Interviewer: The target is a DUF1990 domain-containing protein from Actinomycetospora: MRLGAHPDPAGALRTIAGFELNYDPADTEGRGWHHDRVRHLLGDEEPGEPVPDGPFAIACGLVHDYEFAEPKIMHAYFHHDAELVGRNMLLEGRFAILRFPMGVRVDAEVDEVRDRADGTRERTWGWSYRTLEHHLERGRLVYEVIKNLDTGRVEFVMTGVSSRARIPNPIVALGFGVFGRMTQTRFYRLAGRRLARLVAEIYAGAERPVPRRVGPGDVVVAPTD

The starting minibinder is: MEIIERALDKNKDNMTEEQEPAAKKFRRIVRALFEAGKLTPETEKELEEFALSFAAIVEEDSE

Co-folded model of the target and the binder:
Amino acid sequence: MRLGAHPDPAGALRTIAGFELNYDPADTEGRGWHHDRVRHLLGDEEPGEPVPDGPFAIACGLVHDYEFAEPKIMHAYFHHDAELVGRNMLLEGRFAILRFPMGVRVDAEVDEVRDRADGTRERTWGWSYRTLEHHLERGRLVYEVIKNLDTGRVEFVMTGVSSRARIPNPIVALGFGVFGRMTQTRFYRLAGRRLARLVAEIYAGAERPVPRRVGPGDVVVAPTD
Amino acid sequence: MEIIERALDKNKDNMTEEQEPAAKKFRRIVRALFEAGKLTPETEKELEEFALSFAAIVEEDSE
Repeated sequence: MRLGAHPDPAGALRTIAGFELNYDPADTEGRGWHHDRVRHLLGDEEPGEPVPDGPFAIACGLVHDYEFAEPKIMHAYFHHDAELVGRNMLLEGRFAILRFPMGVRVDAEVDEVRDRADGTRERTWGWSYRTLEHHLERGRLVYEVIKNLDTGRVEFVMTGVSSRARIPNPIVALGFGVFGRMTQTRFYRLAGRRLARLVAEIYAGAERPVPRRVGPGDVVVAPTD
Repeated sequence: MEIIERALDKNKDNMTEEQEPAAKKFRRIVRALFEAGKLTPETEKELEEFALSFAAIVEEDSE
């Protein structure tokens, strides 16, 4: 049984580095595409710029390192020292004992202040990835930490556009056709719960989890169990 | 087929509103494949693994 470490994550990361996207990013509005936006409260800070070592800053560090994902559902292998934009990540989806390796690539990092319709302003930091060849889904997932600068509220927002990819194995195709959407919803829910819990624990003085080194050089796995 | 049916019946009263329709759909498709004679031993074993994994997830999420 393979628990925790992939047998050759560095080799797998080299392989997916040669992969292209498995979908056309301009073509995500058709039949079979899901558009999700899931929001979780992380806490509050005093209004104004993000408080050093406050919920916003803590959440950004955890999100950068993929520590928000629920270990029961997902692990990721990546080069920790790589530039965030362009970073390849080998995701390992977990469905109880079943393991599904899937490659993604970070396509954007956002750090900006946005105006809200209610006249308040929000500071947003986040990043997104897009799915690569042989991924079981196709699409893009955006992870954002948002502080309302006027109220001090800090939130985690996941925005997804996704569709089932073409899956050559008919049994895997059936399993994902039946359970895929359930698993996506479970991922969003448990990721939000985990991130909120970790932010609260770290803000109260707990040590921040960091990705564990599992291969040559800077190859790491997250989240920490 | 019996293993799949038992796995899908396990904890059926504790399924979420997302899990219950998935279980019904999985059972319907697998049963149709079985009745059509389209299950090889390898295919049946893979479907058993999905059913057992789903049952474990239902149990885990109900705790």

Designer: Every structure and binding effect here is computed, not measured.

Interviewer: Binder Leu33 grazes target Leu174, and binder Leu47 rests on target Ile171. Does Leu33Val+Leu47Val give the target a stronger partner?

Designer: No, a far weaker one is predicted, with no reliable bound arrangement. Valine is shorter and less suited to helices, so the binder's fold may suffer.

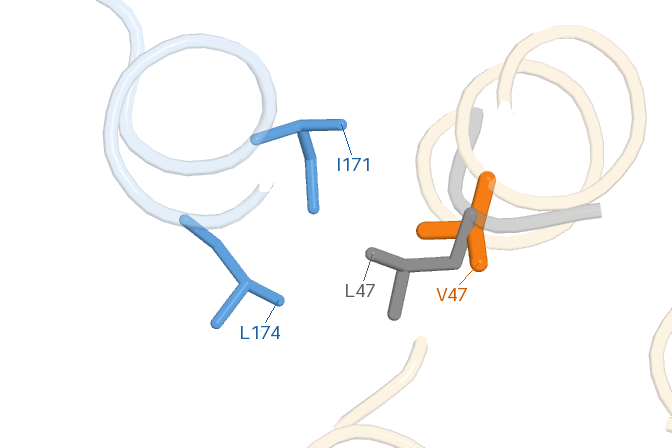
Leu47Val is shown near target Ile171 and Leu174, with the old side chain gray, the new orange and target residues blue. These views use one predicted model apiece and draw its polar contacts as dashes; the discussion ignores those that don't recur across predictions.

Interviewer: Binder Lys25 touches target Val178, Ser53 hydrogen-bonds to target Phe95's backbone, and Ile57 meets target Phe95 and Arg186. Does Lys25Trp+Ser53Val+Ile57Arg push affinity up or down?

Designer: Sharply down in the prediction, leaving placement uncertain. Valine cannot make serine's side-chain hydrogen bond, and arginine may repel target Arg186.

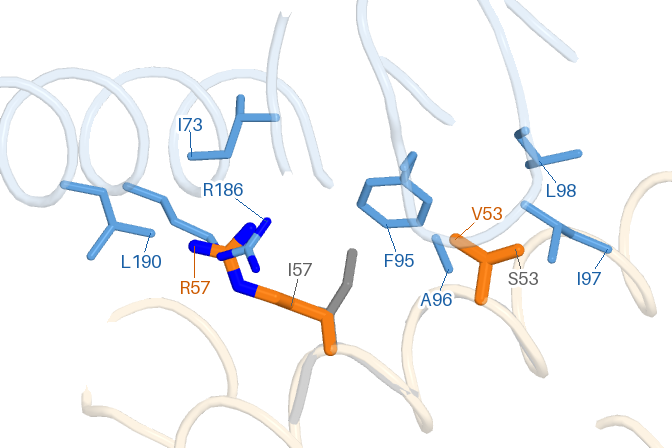
Ser53Val+Ile57Arg is overlaid on the earlier pose near target Phe95 and Arg186.

Interviewer: Binder Asn14 has no steady contact, Ala22 touches target Phe179, and Thr43 touches target Ile171. Would you estimate that Asn14Leu+Ala22Val+Thr43Val strengthens, weakens or preserves binding?

Designer: Strengthens, by this estimate, making it the running best. Val22 reaches target Val178, Phe179 and Met182, Val43 keeps target Ile171, and Leu14 still lacks a steady partner. Binder Glu18 gains a hydrogen bond to target Thr185. Fuller hydrophobic packing may help, though no swap is isolated.

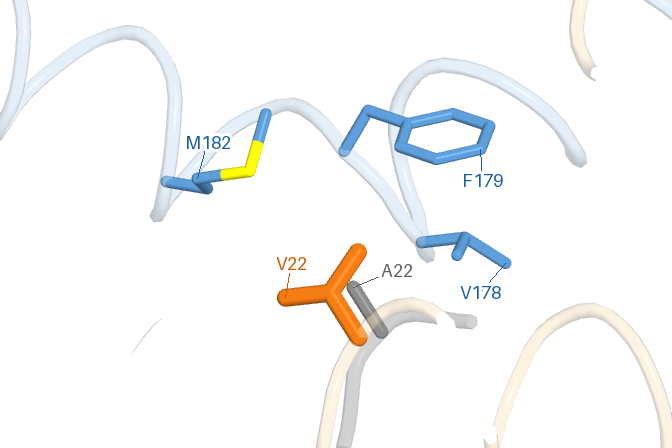
Ala22Val is shown with target Val178, Phe179 and Met182.

Interviewer: Binder Glu18 now contacts target Met182 and Thr185, Ile57 meets target Phe95 and Arg186, and Glu60 pairs with that arginine. Is binding gained or reduced with Glu18Phe+Ile57Val+Glu60Asp?

Designer: Greatly reduced, as modelled, with no dependable docking. Phenylalanine forfeits the hydrogen bond, and the shorter side chains may not reach their partners.

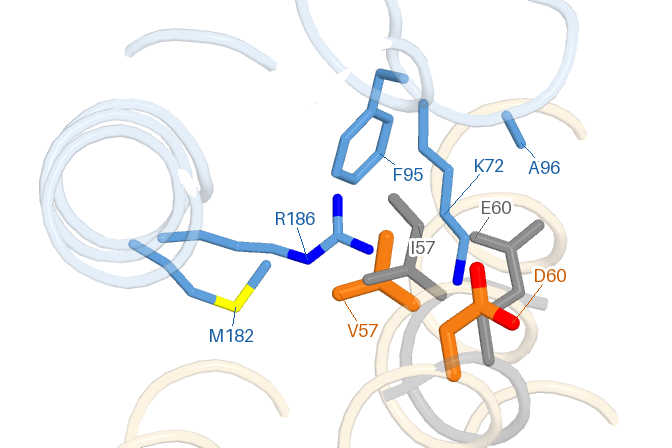
Ile57Val+Glu60Asp is shown near target Lys72, Phe95 and Arg186.

Interviewer: Binder Phe26 covers target Leu174, Val178 and Phe179; Phe50 nestles among target Phe95, Leu98, Phe100 and Phe179; Ile57 adjoins target Phe95. Is Phe26Ala+Phe50Thr+Ile57Gln worth pursuing?

Designer: No, it's predicted to bind far worse, without a clear placement. Losing both rings probably empties the interface's hydrophobic centre.

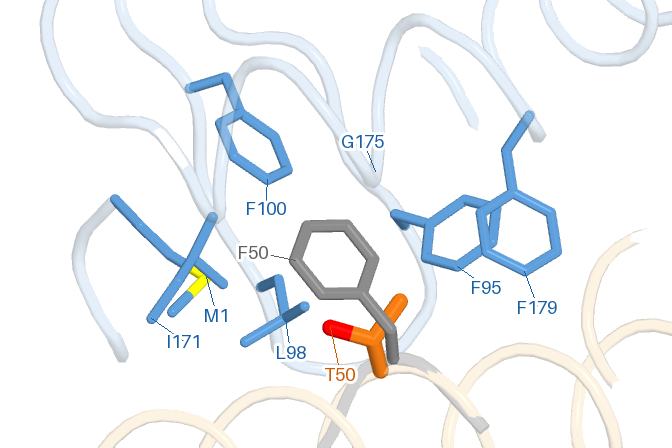
Phe50Thr is overlaid on the earlier pose near target Phe95, Phe100 and Phe179.

Interviewer: Binder Lys25 and Phe26 share target Val178, while Ser53 bonds to target Phe95. Does Lys25Ala+Phe26Lys+Ser53Leu make a stronger partner than the running best?

Designer: No, a much weaker one is expected, and no trustworthy complex emerges. Plausible costs are a charge facing hydrophobic residues and the missing serine hydroxyl.

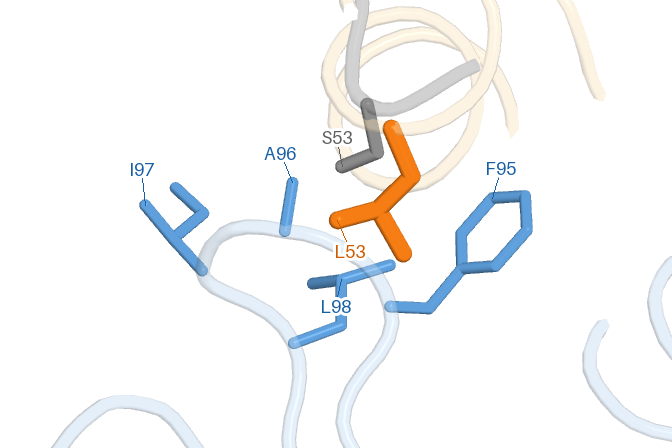
Ser53Leu is overlaid on the earlier pose beside target Phe95 through Leu98.

Interviewer: Binder Phe26 lies against target Leu174, Val178 and Phe179, and Ile57 against target Phe95 and Arg186. Does Phe26Trp+Ile57Trp move affinity up or down?

Designer: Down, the prediction says. Trp26 adds target Gly175, and Trp57 adds target Met182 and Thr183. But binder Glu18 loses target Met182 and Thr185, and Val22 loses target Val178. The larger rings may displace neighbouring contacts.

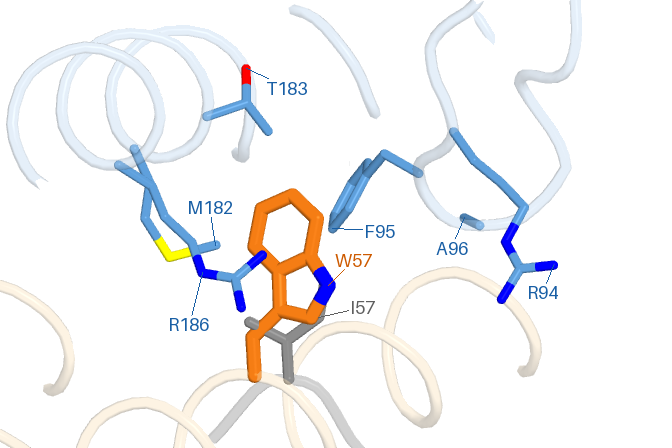
Ile57Trp is shown with target Phe95, Met182, Thr183 and Arg186.

Interviewer: Binder Gln19 skims target Met182, while Phe26 and Leu47 both touch target Leu174. Does Gln19Ile+Phe26Asp+Leu47Ile strengthen, weaken or preserve binding?

Designer: Weakens it greatly, by this estimate, leaving the pose unresolved. Burying aspartate's charge against a hydrophobic helix is probably costly.

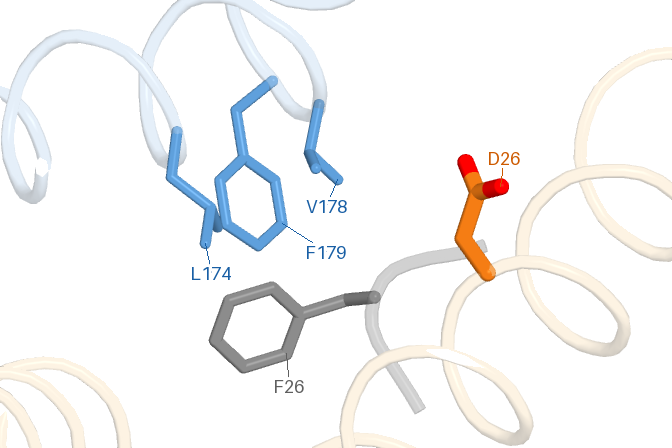
Phe26Asp is overlaid on the earlier pose near target Leu174, Val178 and Phe179.

Interviewer: Binder Glu46 rests on target Ile171, and Glu49 brushes target Met1 and Leu98. Is binding gained or reduced with Glu46Met+Glu49Leu?

Designer: Gained, as computed, so this mutant becomes the running best. Met46 keeps target Ile171, Leu49 settles against target Leu98, and binder Asp61 trades a salt bridge with target Lys72 for one with target Arg189. Nonpolar side chains likely suit this hydrophobic rim better than glutamates, though neither swap earns credit alone.

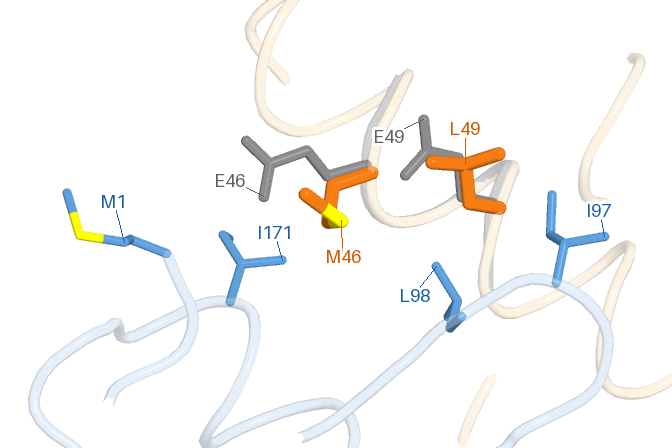
Glu46Met+Glu49Leu is shown near target Leu98 and Ile171.

Interviewer: Binder Asp13 lacks a steady contact, Val22 meets target Val178, Phe179 and Met182, and Ile29 touches target Leu174. Is Asp13Gly+Val22Pro+Ile29Lys worth pursuing?

Designer: No, predicted binding is far worse, with no settled arrangement. Glycine and proline may destabilize their helices, while lysine puts charge at a hydrophobic contact.

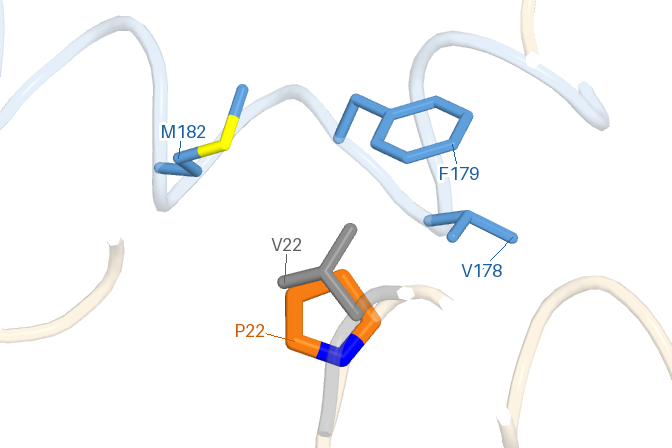
Val22Pro is shown with target Val178, Phe179 and Met182.

Interviewer: Binder Leu49 touches target Leu98, Phe50 fills the target's aromatic patch, and Asp61 pairs with target Arg186 and Arg189. Does Leu49Phe+Phe50Gln+Asp61Pro give a stronger partner?

Designer: No, a far weaker one in the prediction, with its contacts uncertain. Polar glutamine probably suits that patch poorly, and proline cannot form salt bridges.

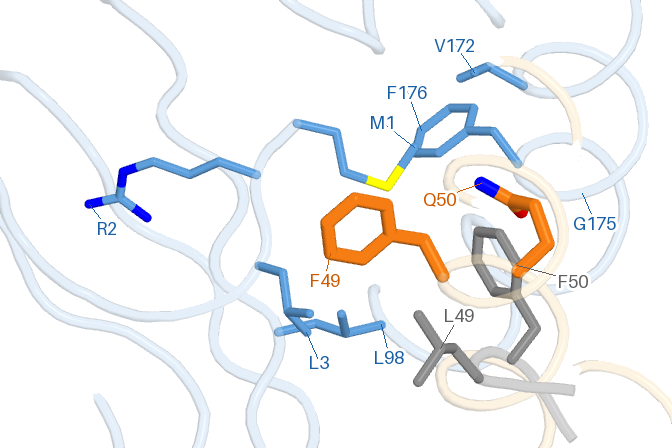
Leu49Phe+Phe50Gln is shown near target Leu98, Gly175 and Phe176.

Interviewer: Binder Val22 sits against target Val178, Phe179 and Met182, and Ile29 against target Leu174. Does Val22Pro+Ile29Lys alone push affinity up or down?

Designer: Far down, as modelled, again without reliable docking. The drop therefore doesn't require Asp13Gly. Helix distortion, misplaced charge or both could explain it.

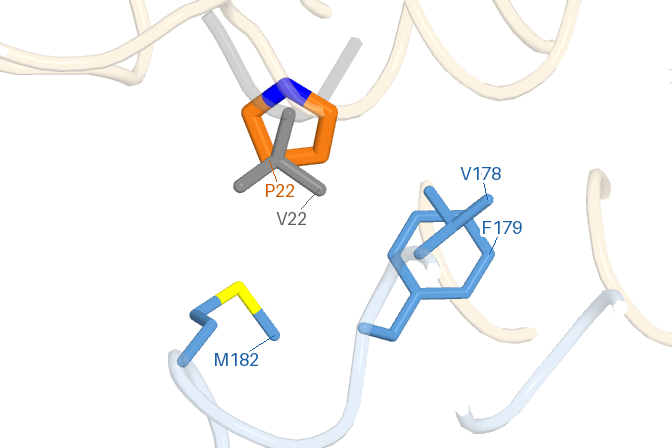
Val22Pro appears beside target Val178, Phe179 and Met182.

Interviewer: Binder Leu47 only grazes target Ile171 and Leu174, Phe50 occupies the aromatic patch, and Ala56 skims target Ala96. What's your estimate for Leu47Asp+Phe50Ile+Ala56Leu: strengthened, weakened or preserved binding?

Designer: Much weakened, by this estimate, with no convincing placement. Isoleucine may underfill the ring's space, and aspartate may disturb the binder's own packing.

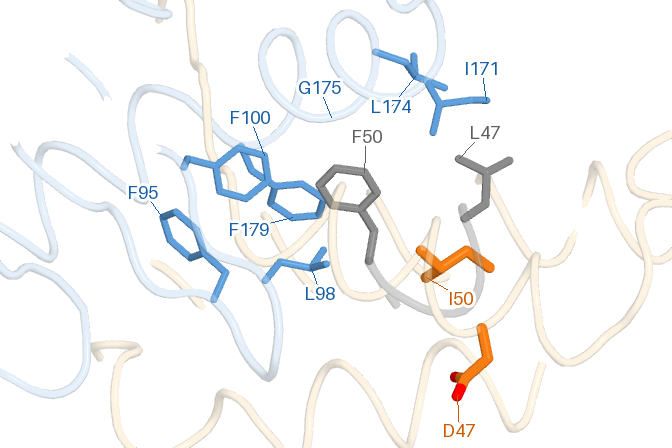
Leu47Asp+Phe50Ile is shown near target Phe95, Ile171, Leu174 and Phe179.

Interviewer: Binder Phe26 covers target Leu174, Val178 and Phe179, while Leu49 and the central Phe50 share target Leu98. Is binding gained or reduced with Phe26Tyr+Leu49Phe+Phe50Val?

Designer: Greatly reduced in the prediction. Phe49 touches target Leu3, Ile97 and Leu98, but Tyr26 loses target Leu174 and Val50 retains only target Phe179. Extra rim contacts apparently cannot replace central packing.

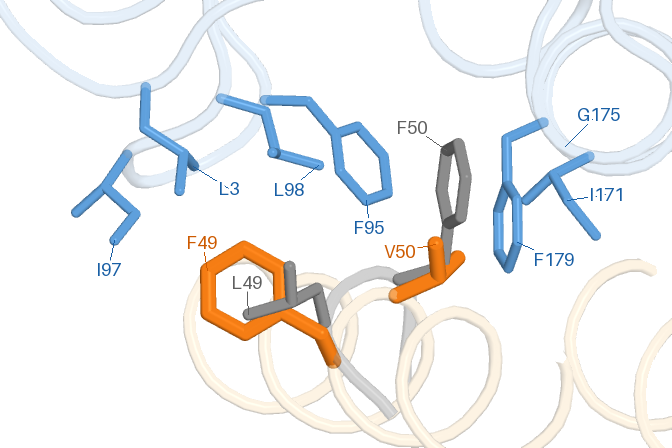
Leu49Phe+Phe50Val is shown near target Leu3, Ile97, Leu98 and Phe179.

Interviewer: Binder Phe50 contacts target Phe95, Leu98, Phe100, Gly175 and Phe179, and Ser53 bonds to target Phe95's backbone. Is the Phe50Val+Ser53Asn mutant worth pursuing?

Designer: No, it's expected to bind far worse. Asn53 touches target Phe95, Ala96 and Leu98 and hydrogen-bonds to target Ile97's backbone, but Val50 again keeps only target Phe179. The missing ring is the likelier cause.

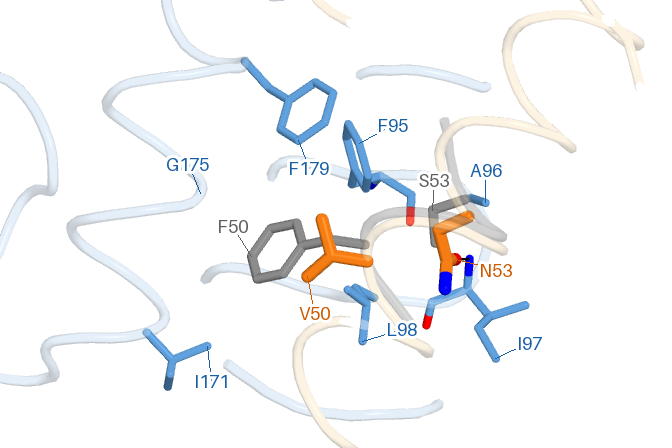
Phe50Val+Ser53Asn is shown with target Phe95, Ile97 and Phe179.

Interviewer: Binder Phe26 presses on target Leu174, which binder Leu33 brushes, and Glu60 touches target Lys72 and pairs with target Arg186. Does Phe26Asp+Leu33Tyr+Glu60Ile make a stronger partner?

Designer: No, a much weaker one is predicted, with no dependable pose. It probably sacrifices both hydrophobic packing and a salt bridge.

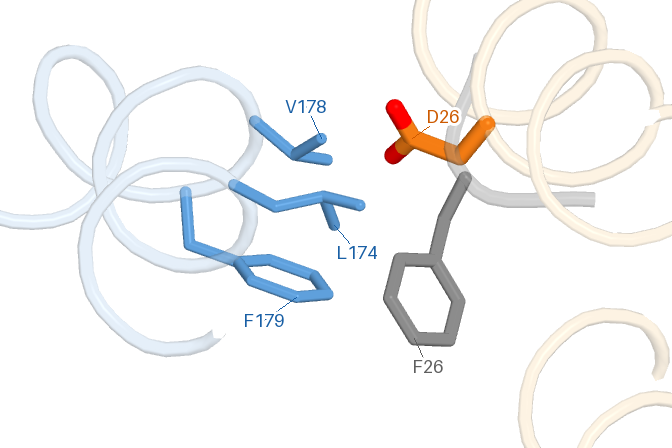
Phe26Asp is superimposed on the earlier pose beside target Leu174, Val178 and Phe179.

Interviewer: Which design is best overall?

Designer: Asn14Leu+Ala22Val+Thr43Val+Glu46Met+Glu49Leu, with a confidently modelled interface and far better predicted binding than the start: MEIIERALDKNKDLMTEEQEPVAKKFRRIVRALFEAGKLTPEVEKMLELFALSFAAIVEEDSE

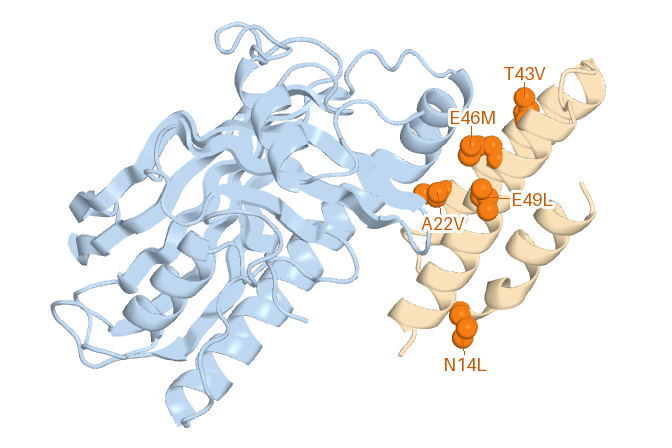
The final complex shows the target pale blue, the binder pale orange and the changed side chains as orange spheres.

Interviewer: What does this target want from a binder?

Designer: The predictions favor phenylalanines at binder positions 26, 50 and 54, covering the surface formed by target Phe95, Leu98, Phe100 and the helix around target Phe179. Position 54 is supported by contacts alone. Around them, they favor moderately sized nonpolar residues: binder Val22, Ile29, Val43, Met46, Leu49 and Ile57.

They also favor keeping binder Ser53 for target Phe95's backbone, and acidic Glu18, Glu60 and Asp61 near target Thr185, Arg186 and Arg189. They disfavor small or charged replacements for the central rings, paired tryptophans at 26 and 57, and proline in the contacting helices. Because the swaps come in groups, each single-position preference remains an inference.